# Changes to a nanobody designed against adenylate kinase

The target, adenylate kinase: MNIILFGPPGSGKGTQAVNICENLRVPHLSTGDMLREAVASGSDIGKKAKEIMENGGLVSDEIVLSIVKQRLASKDCESGFILDGFPRTINQAKGLDSLLEESQKIEYVLRIKVDEEDIIKRLIDRGRSDDKPEIIKNRFKSYNSQTQPLIPFYEEREILFNINGMQEIEKVFEDIKKVIGI

The starting nanobody, numbered sequentially along its chain: QVQLVESGGGSVQAGGSLRLSCAASGRTSEIDIMAWFRQAPGKERENVAVILLVLDITYYAESVKGRFTISRDNAKNTVYLQMNSLKPEDTAVYYCAASDNWTIDPGDPNGYDYWGQGTQVTVSS

Predicted starting complex, target first:
Amino acid sequence: MNIILFGPPGSGKGTQAVNICENLRVPHLSTGDMLREAVASGSDIGKKAKEIMENGGLVSDEIVLSIVKQRLASKDCESGFILDGFPRTINQAKGLDSLLEESQKIEYVLRIKVDEEDIIKRLIDRGRSDDKPEIIKNRFKSYNSQTQPLIPFYEEREILFNINGMQEIEKVFEDIKKVIGI
Amino acid sequence: QVQLVESGGGSVQAGGSLRLSCAASGRTSEIDIMAWFRQAPGKERENVAVILLVLDITYYAESVKGRFTISRDNAKNTVYLQMNSLKPEDTAVYYCAASDNWTIDPGDPNGYDYWGQGTQVTVSS
């Protein structure tokens, strides 16, 4: 089962990724882990990415996609995988679509939805953070500007499923299980 | 979910040294990259130093290279900026920033999800 997981900061996405991976016994693929493994393997693409970053450069989408392709070729991905935090742009989403083999096609894109205004209000009203309202709003703006264009891309493919993230962790996971049929 | 708190700012004479700290709390295991930015009055926020936590790779703005060192203490979830040979033009508010995504442009403040409140550094001649 091949899954992409979306959610803004504070949505509980990371906890749900762990729950899903444990239930399905598939690898959790984070961008950080994929980079670390590409470099540790001594692959040409891992060495190239490392050199660019050591020089303060921005790694291109082509190189990022090559790292993802290399990771998905591992034997532990044969039964499926969960991509977390990737793709984050339209170019990455299109590139991922092009590199996936038939057995690797994404079956579910799970979007954990939160009410941005409610989360901001709760943080302001409770005073539990030194974060100012404008800092919290900027976190959502950054997420929205990068990831909102992905929503119509995956909706058009009929694989986008919205999950109410304003629930207790267990209820969010129960809704996910219903969507993916487990 | 991640909170960043800077400390260690203050006033120092030119040629002096300061060490800034950025203590991270919350879900810090998901953070791929941390950085220091600074903003002088009337200027745009600029990148000073970056640490890619996933590979322990560091790099620096040209204006601070050889004078500043970014480092981390994994046991304390803290990133440091050691600032030596300080100059009056280093006077600014210094901000700690973090992202859970190493594929961002490390010099672009818009790519960072989490920010501290800032700490003032003043260098007098």

All structures and effects here come from computational prediction, and none has been confirmed by experiment.

## 1. p.Asp105Asn

The CDR3 change p.Asp105Asn scores level with the starting nanobody, which remains the working design. Asp105 rests against target Leu58, whereas Asn105 only grazes it. Leucine offers no charged partner, which may explain why removing the charge matters little.

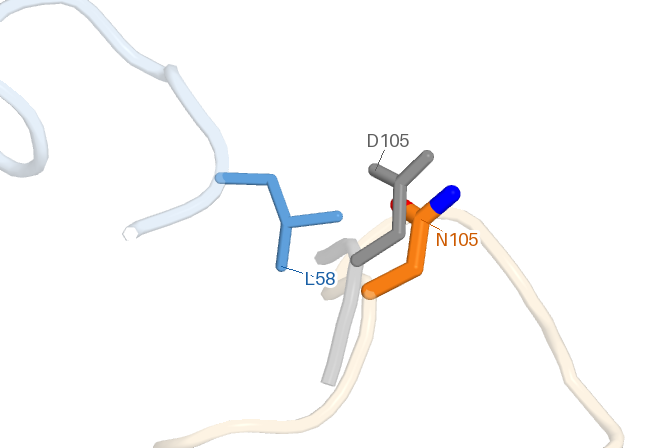
The p.Asp105Asn site, with the old side chain in gray, the new one in orange and target Leu58 in blue. Throughout, dashed lines are the polar contacts of just the one model drawn; the text follows the consensus of the predictions, so the two can differ.

## 2. p.Arg27Tyr/p.Asp32Thr/p.Asp100Gln

The combination p.Arg27Tyr/p.Asp32Thr/p.Asp100Gln is expected to hurt and is dropped. In CDR1, it removes hydrogen bonds from Arg27 to target Thr15 and from Asp32 to target Thr31. In CDR3, neutral Gln100 cannot keep the salt bridge with target Arg88. The replacements make only marginal contact, so the lost polar pairs probably explain the decline, though their shares are unknown.

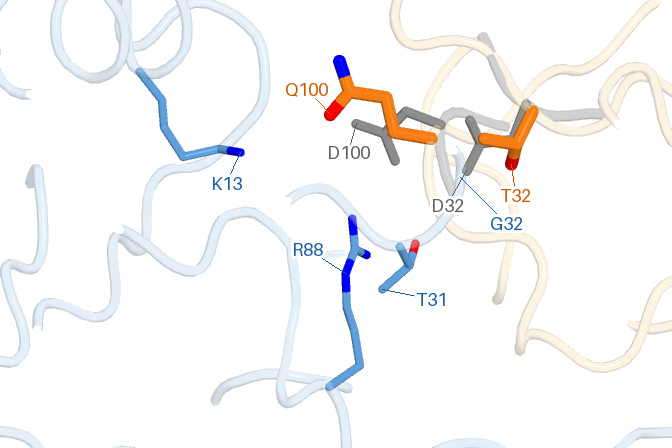
Changes p.Asp100Gln/p.Asp32Thr with target Lys13, Thr31, Gly32 and Arg88.

## 3. p.Leu55Ser/p.Asp113Ser/p.Tyr114Ala

Candidate p.Leu55Ser/p.Asp113Ser/p.Tyr114Ala scores far below the working design. Beforehand, Leu55 in CDR2 lies against target Leu35 and Val39. In CDR3, Tyr114 meets target Pro9 and Arg139, while Asp113 hardly engages. The candidate cannot be placed reliably, so its contacts are unknown. Loss of nonpolar surface is a plausible cause.

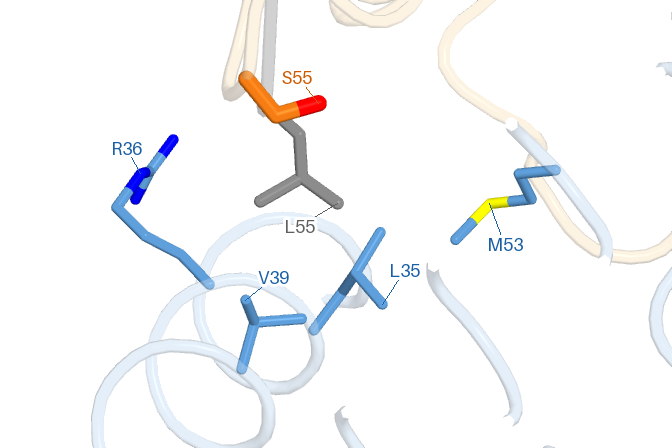
Change p.Leu55Ser, overlaid on the earlier pose, with target Leu35, Arg36, Val39 and Met53.

## 4. p.Asn110Asp

The predicted effect of p.Asn110Asp is neutral, and it is not kept. Both versions of this CDR3 residue hydrogen-bond to target Ser142 through their backbone, an interaction that need not depend on the side chain.

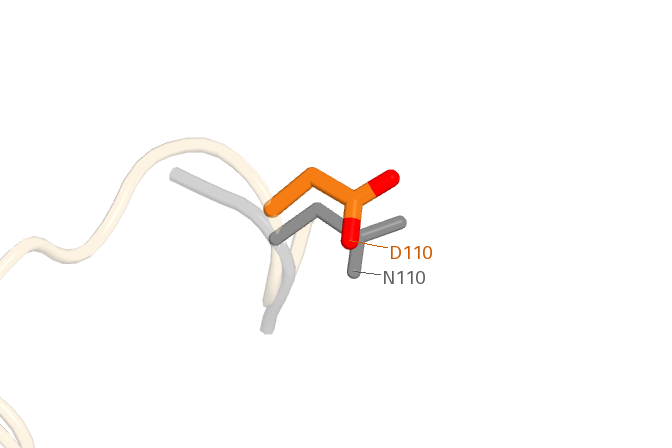
A close view of p.Asn110Asp, with no target residue near enough to draw.

## 5. p.Asn101Gln

Candidate p.Asn101Gln comes out about even, leaving the working design unchanged. Gln101 in CDR3 keeps the contact with target Arg88 and adds a hydrogen bond to the backbone of target Gly85. Binder Arg27 and Asp32 lose their bonds to target Thr15 and Thr31, perhaps cancelling the gain.

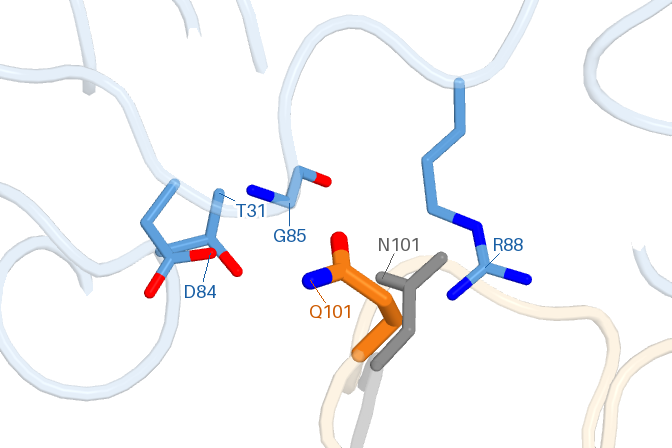
Change p.Asn101Gln among target Thr31, Asp84, Gly85 and Arg88.

## 6. p.Asp105Asn/p.Gly107Phe/p.Gly111Asn

The CDR3 set p.Asp105Asn/p.Gly107Phe/p.Gly111Asn comes out ahead in the prediction and becomes the working design. Where Gly107 has no stable contact, Phe107 joins Asn105 and Pro106 around target Leu58. Asn111 only brushes target Arg88 and Gln146. Binder Thr103 and Ile104 gain contacts with target Thr31 and Arg88, respectively, while binder Arg27 loses its hydrogen bond. Better coverage of the hydrophobic leucine may explain the improvement, but no single change can be credited.

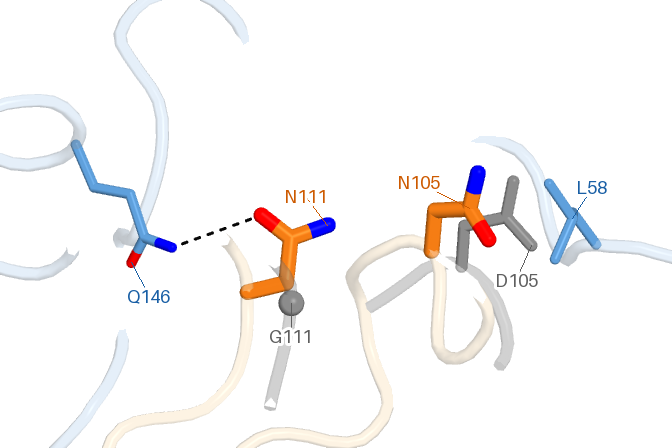
Changes p.Gly111Asn/p.Asp105Asn with target Leu58 and Gln146.

## 7. p.Trp102His

The change p.Trp102His is expected to hurt greatly and is discarded. Trp102 in CDR3 nestles among target Thr31, Leu35, Val59, Val64 and Ile67, and hydrogen-bonds to that threonine's backbone. With histidine, no dependable binding arrangement emerges. The smaller, more polar ring probably cannot fill this largely hydrophobic pocket.

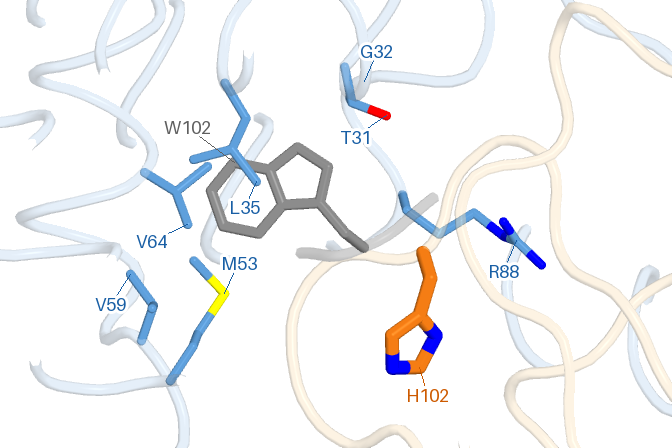
Change p.Trp102His, superimposed on the earlier pose, with target residues including Thr31, Leu35, Val59 and Val64.

## 8. p.Val54Leu

Candidate p.Val54Leu scores below the working design, so valine stays. Both side chains at this CDR2 position touch target Gly32, Leu35 and Arg36, and the contacts do not explain the difference.

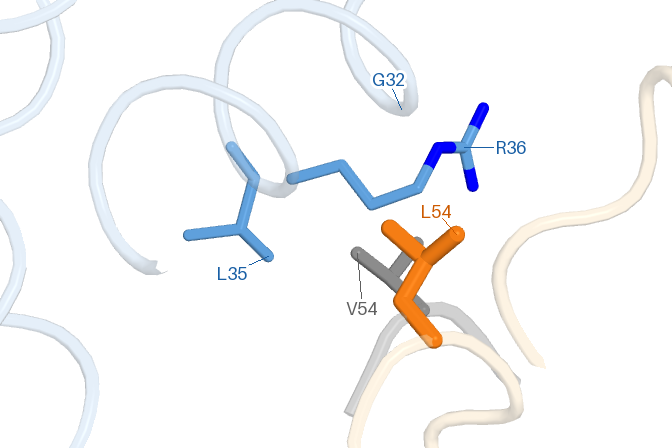
Change p.Val54Leu beside target Gly32, Leu35 and Arg36.

## 9. p.Asn101Tyr/p.Trp102Ile/p.Asn105Leu

The predicted effect of p.Asn101Tyr/p.Trp102Ile/p.Asn105Leu is strongly negative. The set replaces the pocket-filling tryptophan and the asparagines that meet target Gly85 and Leu58, and the nanobody's placement becomes uncertain. Losing Trp102 could be enough, given candidate 7, although the other changes may contribute.

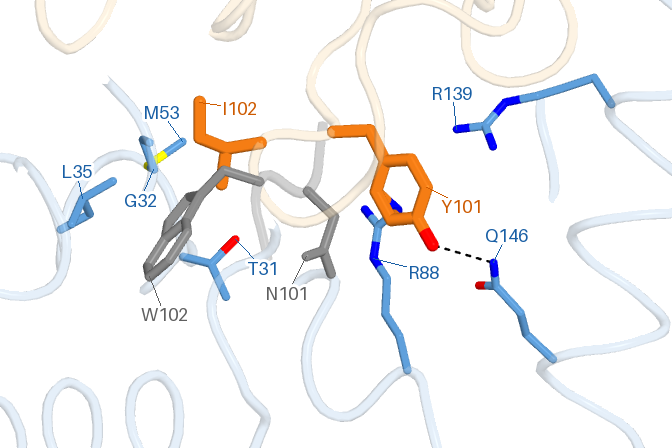
Changes p.Trp102Ile/p.Asn101Tyr with target residues including Thr31, Leu35, Met53 and Arg88.

## 10. p.Leu55His

With p.Leu55His, the nanobody comes out far behind in the prediction. Leu55 reaches target Leu35, Val39 and Lys50, whereas His55 retains only the valine contact. A polar ring appears poorly suited to this mostly aliphatic patch, and leucine is retained.

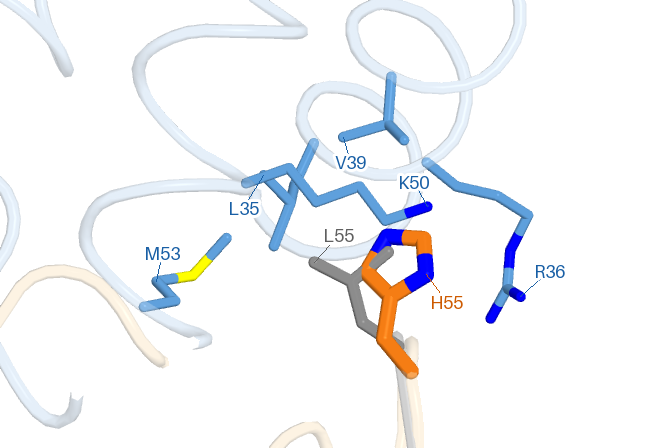
Change p.Leu55His facing target Leu35, Arg36, Val39, Lys50 and Met53.

## 11. p.Val54Ile/p.Asn101Asp/p.Thr103Phe

Together, p.Val54Ile/p.Asn101Asp/p.Thr103Phe score below the working design and are set aside. Ile54 keeps only the contact with target Leu35. Asp101 trades the hydrogen bond to target Gly85 for a salt bridge with target Arg88. Phe103 also touches that arginine but lacks the hydroxyl of Thr103, and the bond to target Gln92 disappears. Binder Asp32 loses its hydrogen bonds too, so the losses seem to outweigh the new charge pair.

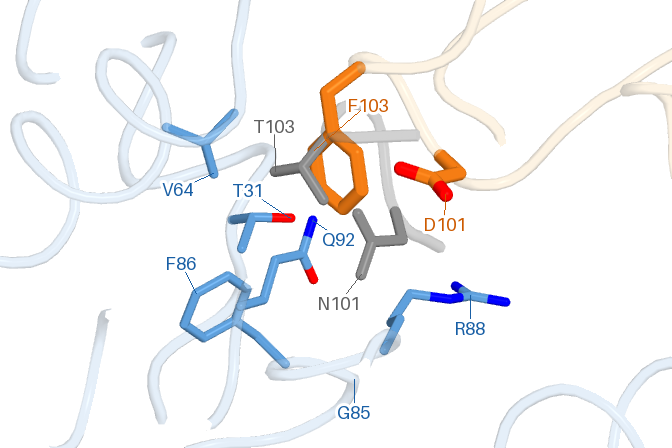
Changes p.Thr103Phe/p.Asn101Asp with target residues including Val64, Gly85, Arg88 and Gln92.

## 12. p.Ser99Leu

The CDR3 change p.Ser99Leu is expected to help and joins the working design. Like serine, leucine scarcely reaches target Arg88. Binder Asp113 gains contact with target Pro9, while binder Asn110 loses a backbone hydrogen bond to target Gln146. These contacts offer no clear explanation, although an indirect effect on loop shape is possible.

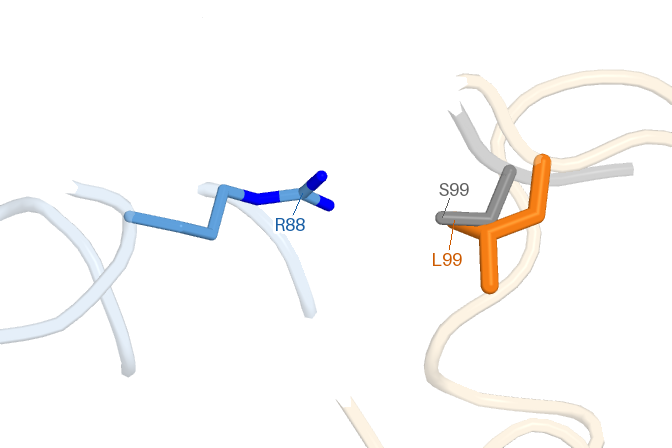
Change p.Ser99Leu near target Arg88.

## 13. p.Ile57Phe

Candidate p.Ile57Phe scores about the same as the working design and is not adopted. The CDR2 ring keeps isoleucine's contacts with target Met53 and Glu54 and extends to target Lys50. Binder Pro106 and Asp113 lose contact with target Leu58 and Pro9, which may offset the added packing.

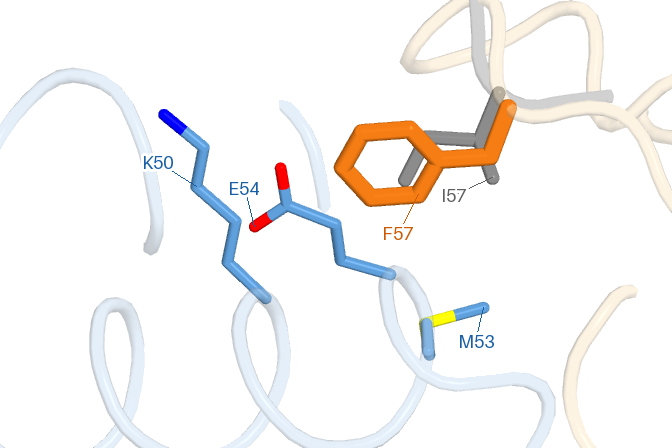
Change p.Ile57Phe alongside target Lys50, Met53 and Glu54.

## 14. p.Glu30Arg

The CDR1 charge reversal p.Glu30Arg makes no clear difference to the prediction and is not carried forward. Glu30 sits near the similarly charged target Asp84. Arg30 removes that pairing, hydrogen-bonds to target His28 and touches target Ser30. The contacts look more favorable and leave the even result unexplained.

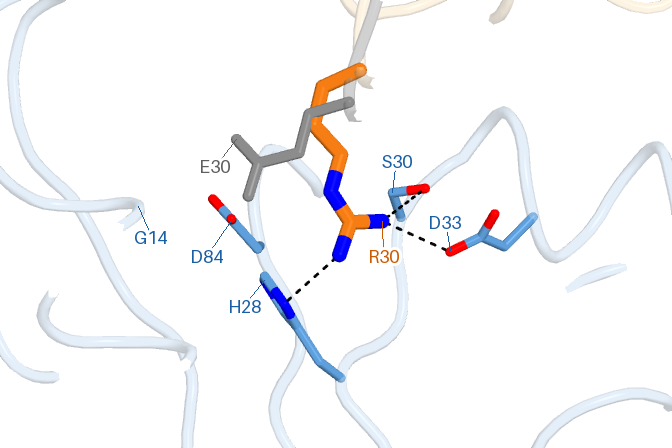
Change p.Glu30Arg with target residues including His28, Ser30 and Asp84.

## 15. p.Asp32Glu/p.Leu52Tyr/p.Val54Tyr

The set p.Asp32Glu/p.Leu52Tyr/p.Val54Tyr roughly ties with the working design, which stands. Glu32 preserves the hydrogen bonds to target Thr31 and Gly32, and Tyr52 in CDR2 still meets target Met53. Tyr54 gives up most of valine's packing, while binder Ile57, Trp102 and Thr103 gain contacts. These shifts may balance, but the individual effects cannot be separated.

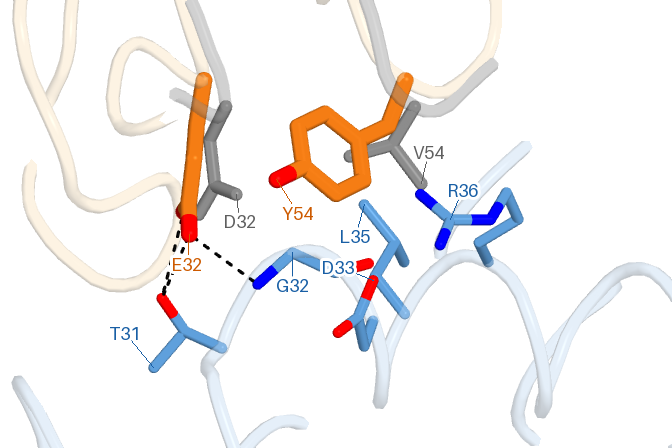
Changes p.Val54Tyr/p.Asp32Glu with target Thr31, Gly32, Asp33, Leu35 and Arg36.

## 16. p.Leu55Trp

For p.Leu55Trp, the predicted effect is negative. Trp55 keeps leucine's partners and adds target Ala49 and Met53, but binder Val54 loses contact with target Gly32. Taken with the histidine result, this suggests that the patch favors a moderately sized aliphatic side chain over a ring, even one that touches more.

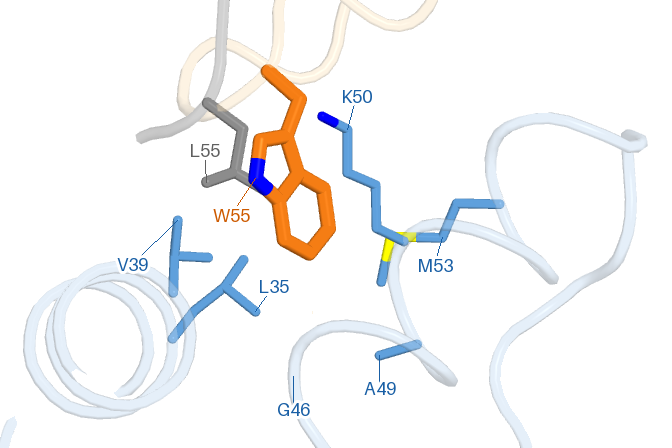
Change p.Leu55Trp among target residues including Leu35, Val39, Ala49 and Met53.

## The final design and what the predictions favor

The best design carries p.Ser99Leu/p.Asp105Asn/p.Gly107Phe/p.Gly111Asn. It scores far above the starting nanobody, and its interface is predicted with moderate confidence.

Final sequence: QVQLVESGGGSVQAGGSLRLSCAASGRTSEIDIMAWFRQAPGKERENVAVILLVLDITYYAESVKGRFTISRDNAKNTVYLQMNSLKPEDTAVYYCAALDNWTINPFDPNNYDYWGQGTQVTVSS

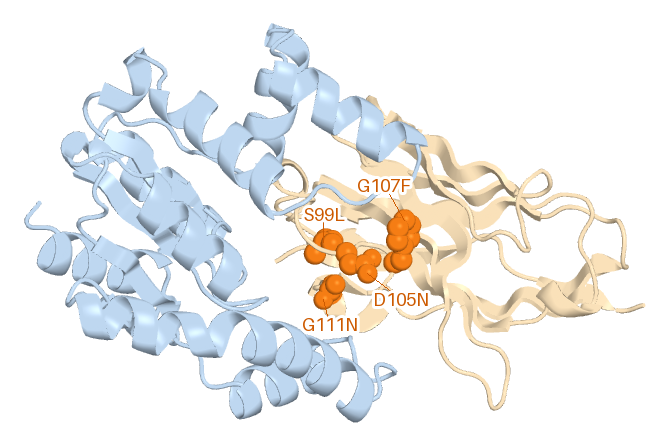
The final complex, with the target in pale blue, the binder in pale orange and the side chains that differ from the start as orange spheres.

The predictions favor a binder anchored by hydrophobic side chains that match their sites. Trp102 fills the pocket lined by target Leu35, Val59, Val64 and Ile67, and Leu55 covers the patch around target Val39. Valine is preferred to leucine at binder position 54. The gains come from the CDR3 set that includes Phe107 against target Leu58, and from Leu99, whose role is unclear.

Polar contacts appear to support these anchors, although the evidence comes from combined changes. They involve an acidic residue at binder position 32 for target Thr31 and Gly32, Asp100 for target Arg88, and Thr103 for target Gln92.

The predictions argue against shrinking Trp102, placing a polar or bulky residue at binder position 55, or removing several polar contacts together. An added contact alone does not reliably improve predicted binding.